# Tuning a minibinder against an ESAT-6-like protein

The target is an ESAT-6-like protein from Herpetosiphon, and the sequence shown may be a single domain of it. Its binding site is a long, mostly helical surface where hydrophobic side chains lie among polar and charged ones.

Target sequence: MAEKTKFDPQVMQQAAATFGKAHEGLQDVNQEVLSIANTLQESLKGDAGNEFVETLQIMAQSVAKFAAKMTEIQNDIKVSMQQMADTDNKNSQMF

The binder has 63 residues and meets the target with two helices.

Starting binder: ALETLKRALEKLQQYRSHLVAQQAAYRVKGVATPEIEADFESELRMVDNNIETAKAFIREEES

All structures and binding outcomes here are computer predictions, with outcomes reflecting how a model rates the interface. Each round makes one binder mutation in the parent sequence, the best design up to that point.

## Round 1: What does D to T at position 39 do?

The mutation is predicted to be tolerated, and the parent sequence stays. On binder helix 2, D39 forms a salt bridge with target K69, whereas T39 rests against target F66. Binder E35 now pairs with target K69, which may make up for the missing charge.

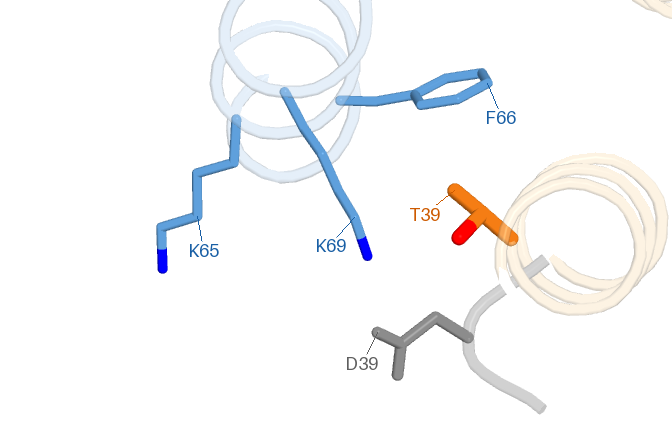
D to T at position 39 near target K65, F66 and K69, with the old side chain gray, the new one orange and target residues blue. In every panel, a dashed line is a polar contact in that particular model; the text goes by what most predictions agree on, which may be fewer bonds.

## Round 2: How does A to L at position 54 fare?

This variant is expected to be a weaker binder and is dropped. A54, on binder helix 2, only grazes target F52. The leucine variant cannot be placed reliably on the target, so its contacts offer no explanation.

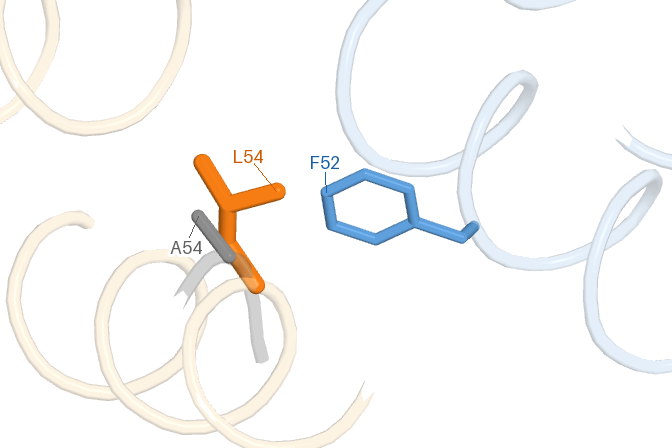
A to L at position 54, beside target F52.

## Round 3: What about A to G at position 54?

Predicted binding is about the same, so alanine stays. Glycine keeps the marginal contact with target F52, and binder T4 picks up target I36. The alanine methyl group seems to contribute little.

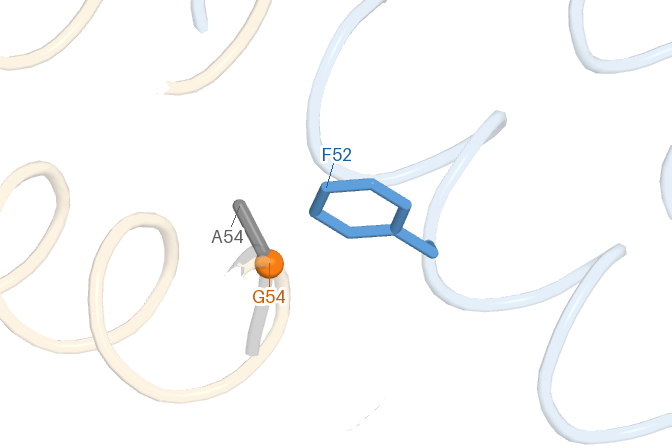
A to G at position 54, beside target F52.

## Round 4: What follows from Y to A at position 26?

The mutation is predicted to be advantageous and enters the parent sequence. On binder helix 1, Y26 lies against target K69 and I73, while A26 just brushes target F19. Binder K29 gains target A15, and binder H18 loses target G25. Removing the bulky ring may let this end of the helix settle more comfortably: a side chain can make contacts and still be in the way.

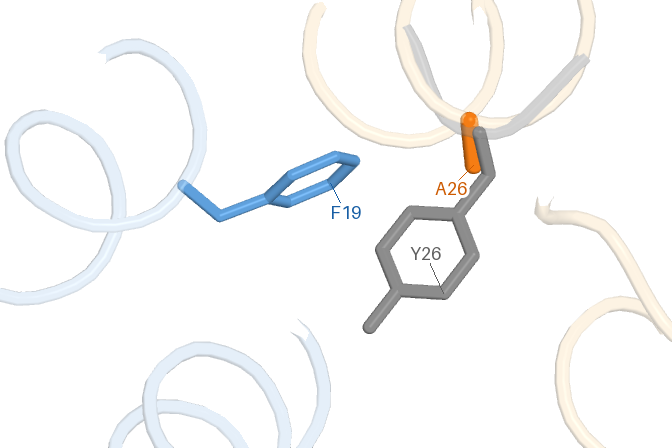
Y to A at position 26 near target F19, with the old binder overlaid on the new pose.

## Round 5: Does E to W at position 61 matter?

Little change in binding is predicted, and the parent sequence stands. Near the end of binder helix 2, E61 hardly reaches target L44, while tryptophan packs against it. Extra contact with this loop residue, at the edge of the site, appears to be worth little.

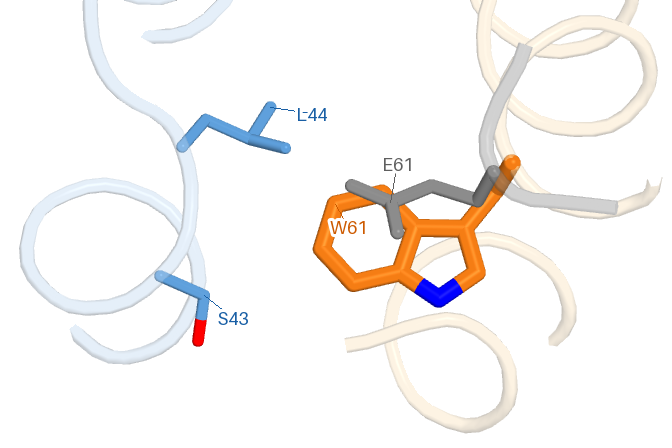
E to W at position 61, with target S43 and L44.

## Round 6: What comes of L to V at position 5?

A weaker binder is expected, so leucine stays. L5, on binder helix 1, touches target L40 and L44; valine keeps the first but trades the second for target F52. Binder F57 also loses target A48 and G49, and binder M46 loses target M59. The shorter side chain may disturb how the other binder helix sits.

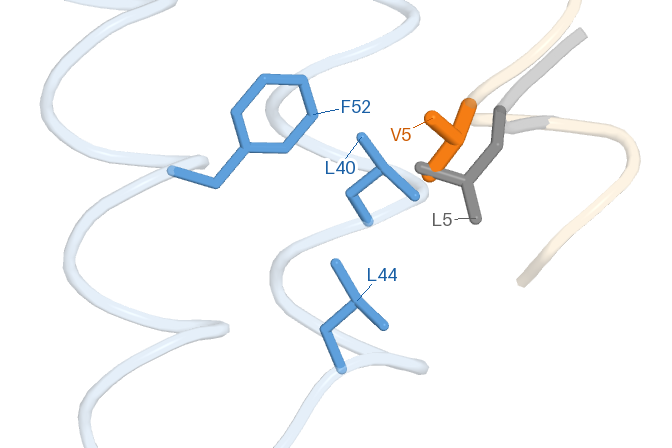
L to V at position 5, among target L40, L44 and F52.

## Round 7: How does F to M at position 40 compare?

It is predicted to be tolerated but is not carried forward. Both side chains reach from binder helix 2 to target F66, suggesting that a flexible hydrophobic chain can stand in for the ring. Meanwhile, the salt bridge to target E32 passes from binder K11 to binder R7.

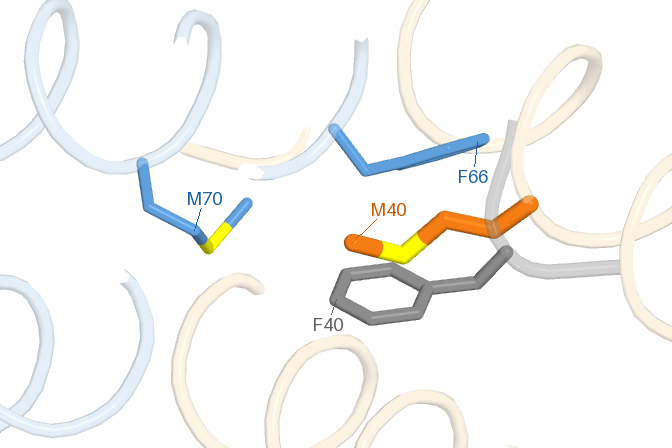
F to M at position 40, with target F66 and M70.

## Round 8: What does A to L at position 54 do in the current parent sequence?

The mutation is again predicted to be damaging and is set aside. Leucine presses against target F52, which alanine only skims. Despite new contacts elsewhere, binder F57 loses target L44 and G49. Added bulk here may displace that aromatic neighbour, one helical turn away.

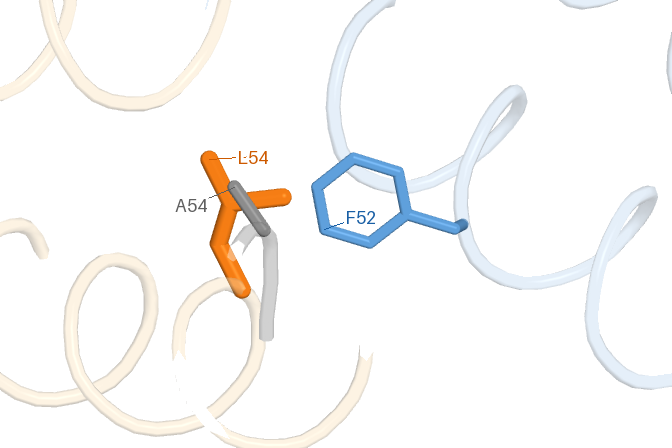
A to L at position 54, shown with target F52.

## Round 9: What is the effect of M to W at position 46?

The variant is expected to be a weaker binder, and methionine stays. From binder helix 2, M46 touches target M59, while tryptophan also covers target T55 and I58. The contacts do not explain the decline.

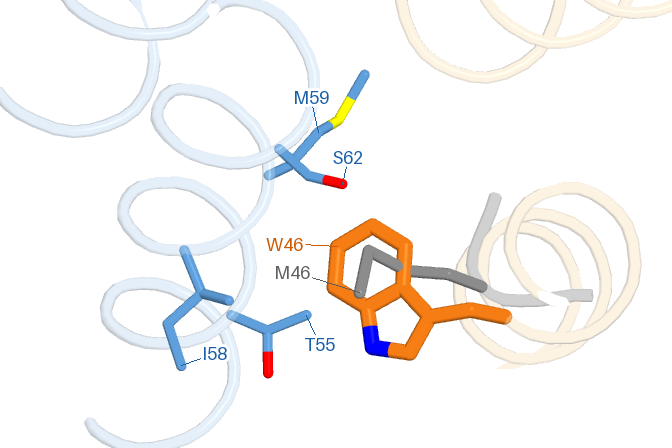
M to W at position 46, with target T55, I58, M59 and S62.

## Round 10: How does D to N at position 39 turn out?

This mutation is predicted to be damaging and is not kept. Binder D39 sits against target F66 and K69, forming a salt bridge with the lysine, but N39 scarcely meets either. Since the two side chains are similar in shape, the lost charge is a likely cause. Unlike in round 1, no replacement bridge appears.

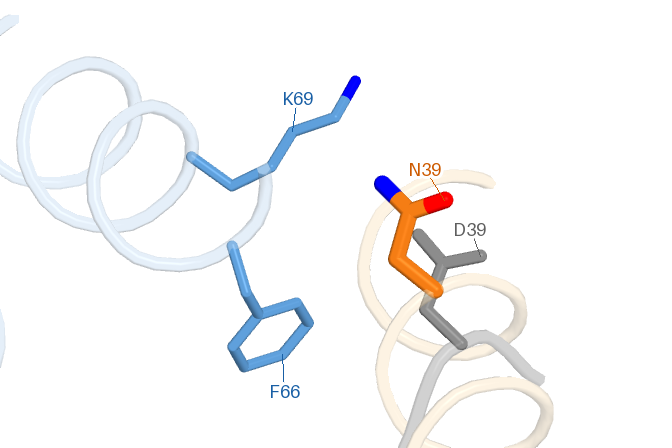
D to N at position 39, beside target F66 and K69.

## Round 11: What happens with E to L at position 43?

A much stronger binder is expected, and it becomes the parent sequence. On binder helix 2, E43 hydrogen-bonds to target S62 and touches target F66. Leucine gives up that bond and nestles against target S62, V63 and F66. This largely nonpolar patch probably suits leucine better than a carboxylate, which is costly to remove from water. Contacts also shift along binder helix 1, where L12 gains target L56 and L19 loses target F66.

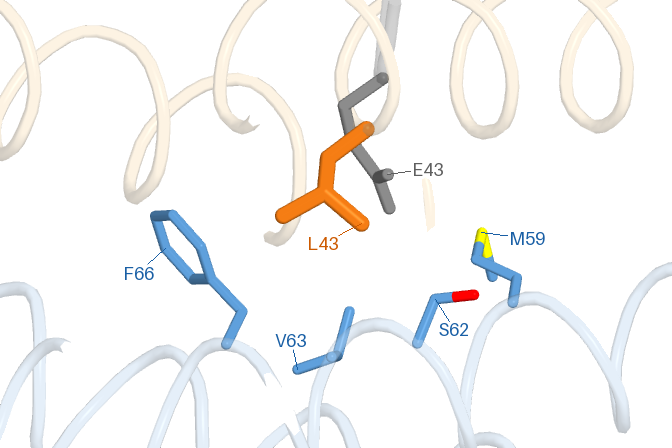
E to L at position 43, among target M59, S62, V63 and F66.

## Round 12: Where does A to L at position 25 lead?

It is predicted to be severely damaging, so alanine remains. A25, on binder helix 1, fits against target A15, T18 and F19, but leucine retains only T18. Binder Q22 loses target F19, and binder V28 loses target A15, as though the larger side chain wedges the helices apart.

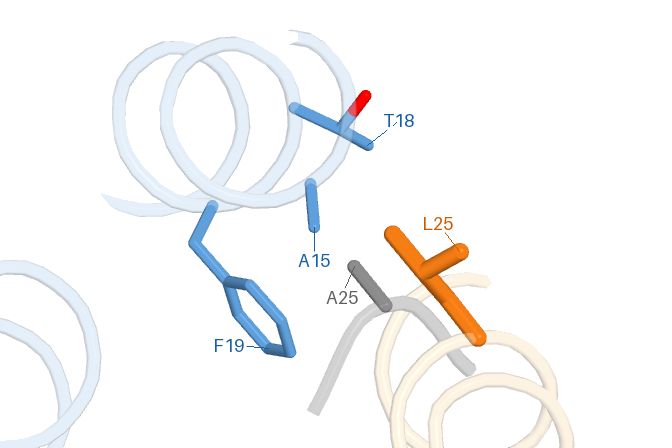
A to L at position 25, facing target A15, T18 and F19.

## Round 13: What about D to L at position 39?

This variant is expected to be a far weaker binder and is discarded. Leucine touches target F66 and K69 but cannot form aspartate's salt bridge with the lysine. As with asparagine, the loss of a charge pair without a new one is a plausible reason.

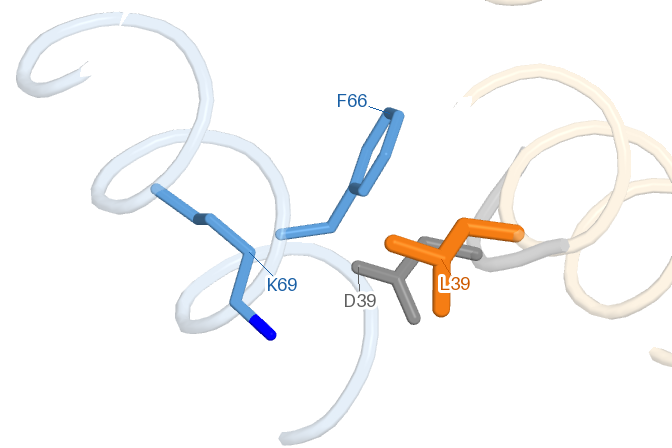
D to L at position 39, beside target F66 and K69.

## Round 14: What does R to K at position 7 change?

Predicted binding holds steady, and arginine is retained. Both residues reach target I36 from binder helix 1, but lysine lacks arginine's salt bridge to target E32. That particular bridge appears dispensable.

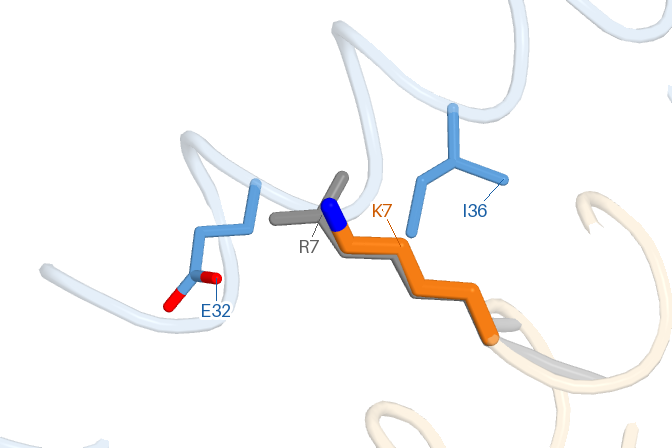
R to K at position 7, with target E32 and I36.

## Round 15: How does L to Y at position 12 fare?

The prediction is a weaker binder, so the parent sequence is unchanged. Either residue contacts target L56 and M59 from binder helix 1. With tyrosine, other contacts rearrange: binder L5 and A8 gain target F52, while binder L43 loses target V63 and binder I36 loses target M70. Accommodating the larger, more polar ring may compromise packing farther along.

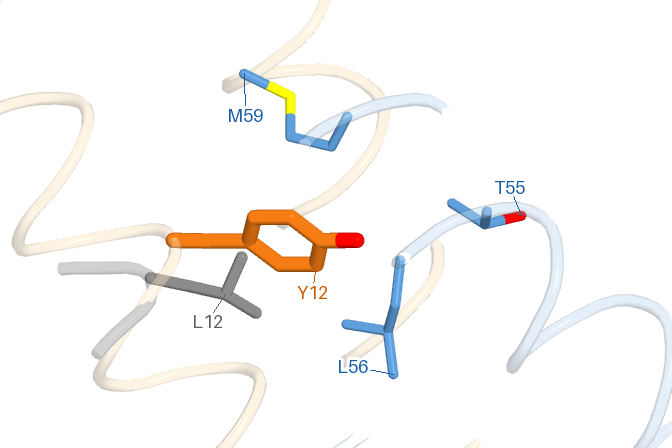
L to Y at position 12, near target T55, L56 and M59.

## Round 16: What comes of K to L at position 29?

The mutation is predicted to be advantageous and joins the parent sequence. At the end of binder helix 1, K29 touches target M12, A15 and I77. Leucine lets go of target M12, keeps the other two and adds target A16 and F19. These are all nonpolar, so an uncharged, branched side chain is probably the better match.

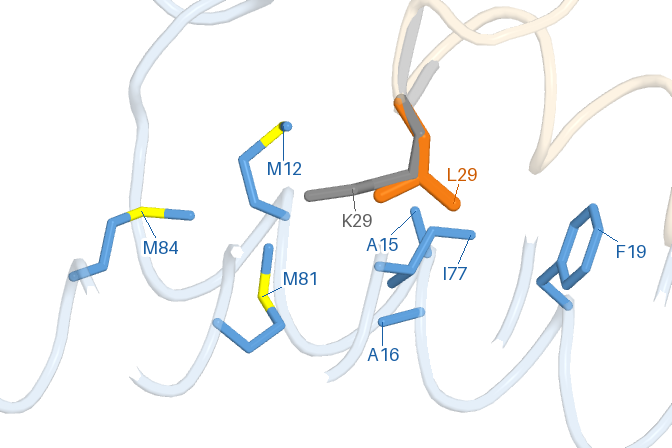
K to L at position 29, with target residues including M12, A15, A16, F19 and I77.

## Round 17: What follows from N to F at position 50?

A much weaker binder is expected, and asparagine stays. N50, on binder helix 2, meets target F52 and L56, and phenylalanine extends to target T55 and M59 as well. However, binder L12 loses target L56 and M59. The ring seems to compete for a surface that the binder already covers.

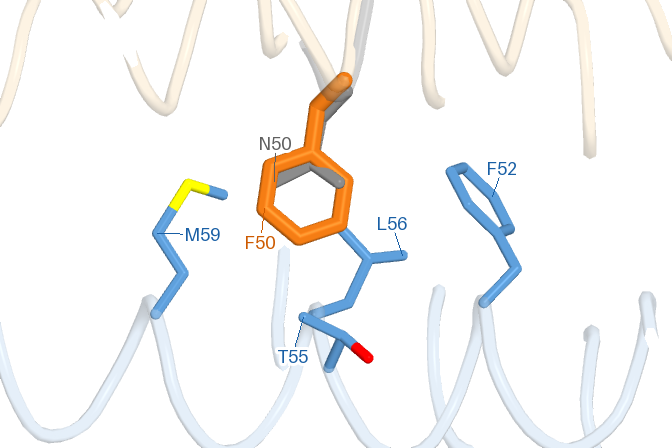
N to F at position 50, among target F52, T55, L56 and M59.

## Round 18: What happens with H to F at position 18?

The mutation is predicted to be tolerated, and the parent sequence keeps histidine. On binder helix 1, H18 lies against target G25 and L26. Phenylalanine adds target A22 and V29, but the broader contact brings no evident benefit.

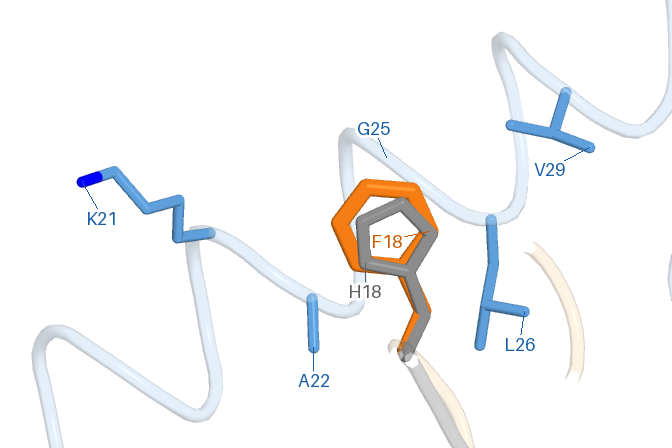
H to F at position 18, near target K21, A22, G25, L26 and V29.

## Round 19: How does V to Y at position 47 compare?

It is predicted to be highly damaging, so valine is kept. From binder helix 2, V47 touches target M59, and tyrosine adds target V63. Far away, binder A25 loses target A15. The ring may be too large for this central position, though the contacts alone do not account for so large a drop.

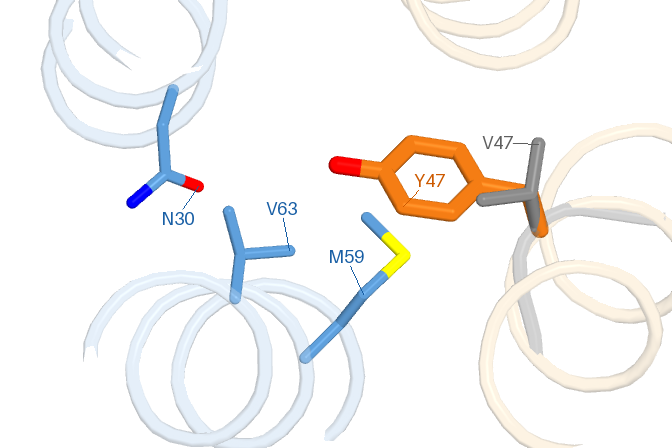
V to Y at position 47, with target N30, M59 and V63.

## The best design

Final binder: ALETLKRALEKLQQYRSHLVAQQAAARVLGVATPEIEADFESLLRMVDNNIETAKAFIREEES

This design combines Y to A at position 26, E to L at position 43 and K to L at position 29. It is expected to be a far stronger binder than the starting design, and its interface is modelled with confidence.

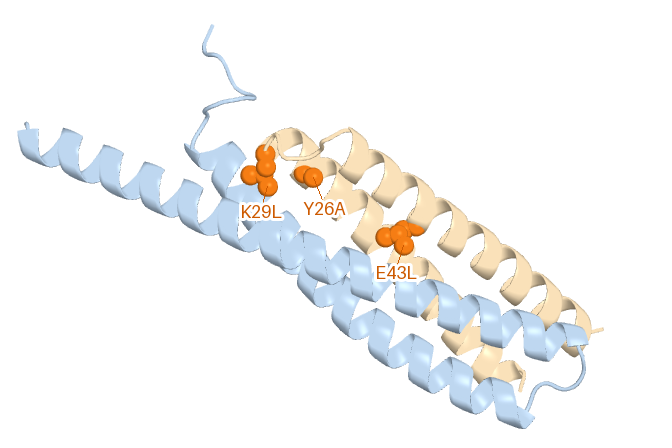
The whole final complex, with the target pale blue, the binder pale orange and side chains that differ from the start as orange spheres.

## What this target wants from a binder

The predictions favor a long hydrophobic face made of side chains that fit the available space. In the middle, binder L12, M46 and V47 gather around target M59, while binder L43, the source of the largest predicted gain, covers target S62, V63 and F66. Binder position 40 also meets target F66 and accepts either phenylalanine or methionine.

At one end, the predictions favor leucine at binder position 29 and small alanines at 25 and 26, facing the patch around target F19. At the other, they prefer leucine to valine at binder position 5, and alanine or glycine to leucine at 54. Binder Y15 and F57 make broad contacts, although no mutation tests them directly.

Among charged contacts, the predictions favor an acidic partner for target K69. Aspartate at binder position 39 is the safest choice, since its only tolerated replacement comes with a new bridge from binder E35.

The main things to avoid are leaving that charge pair unreplaced and adding bulk at binder positions 12, 25, 46, 47, 50 and 54. Larger residues there often touch more of the target, yet each one tried is predicted to weaken binding, frequently while other binder residues lose their contacts.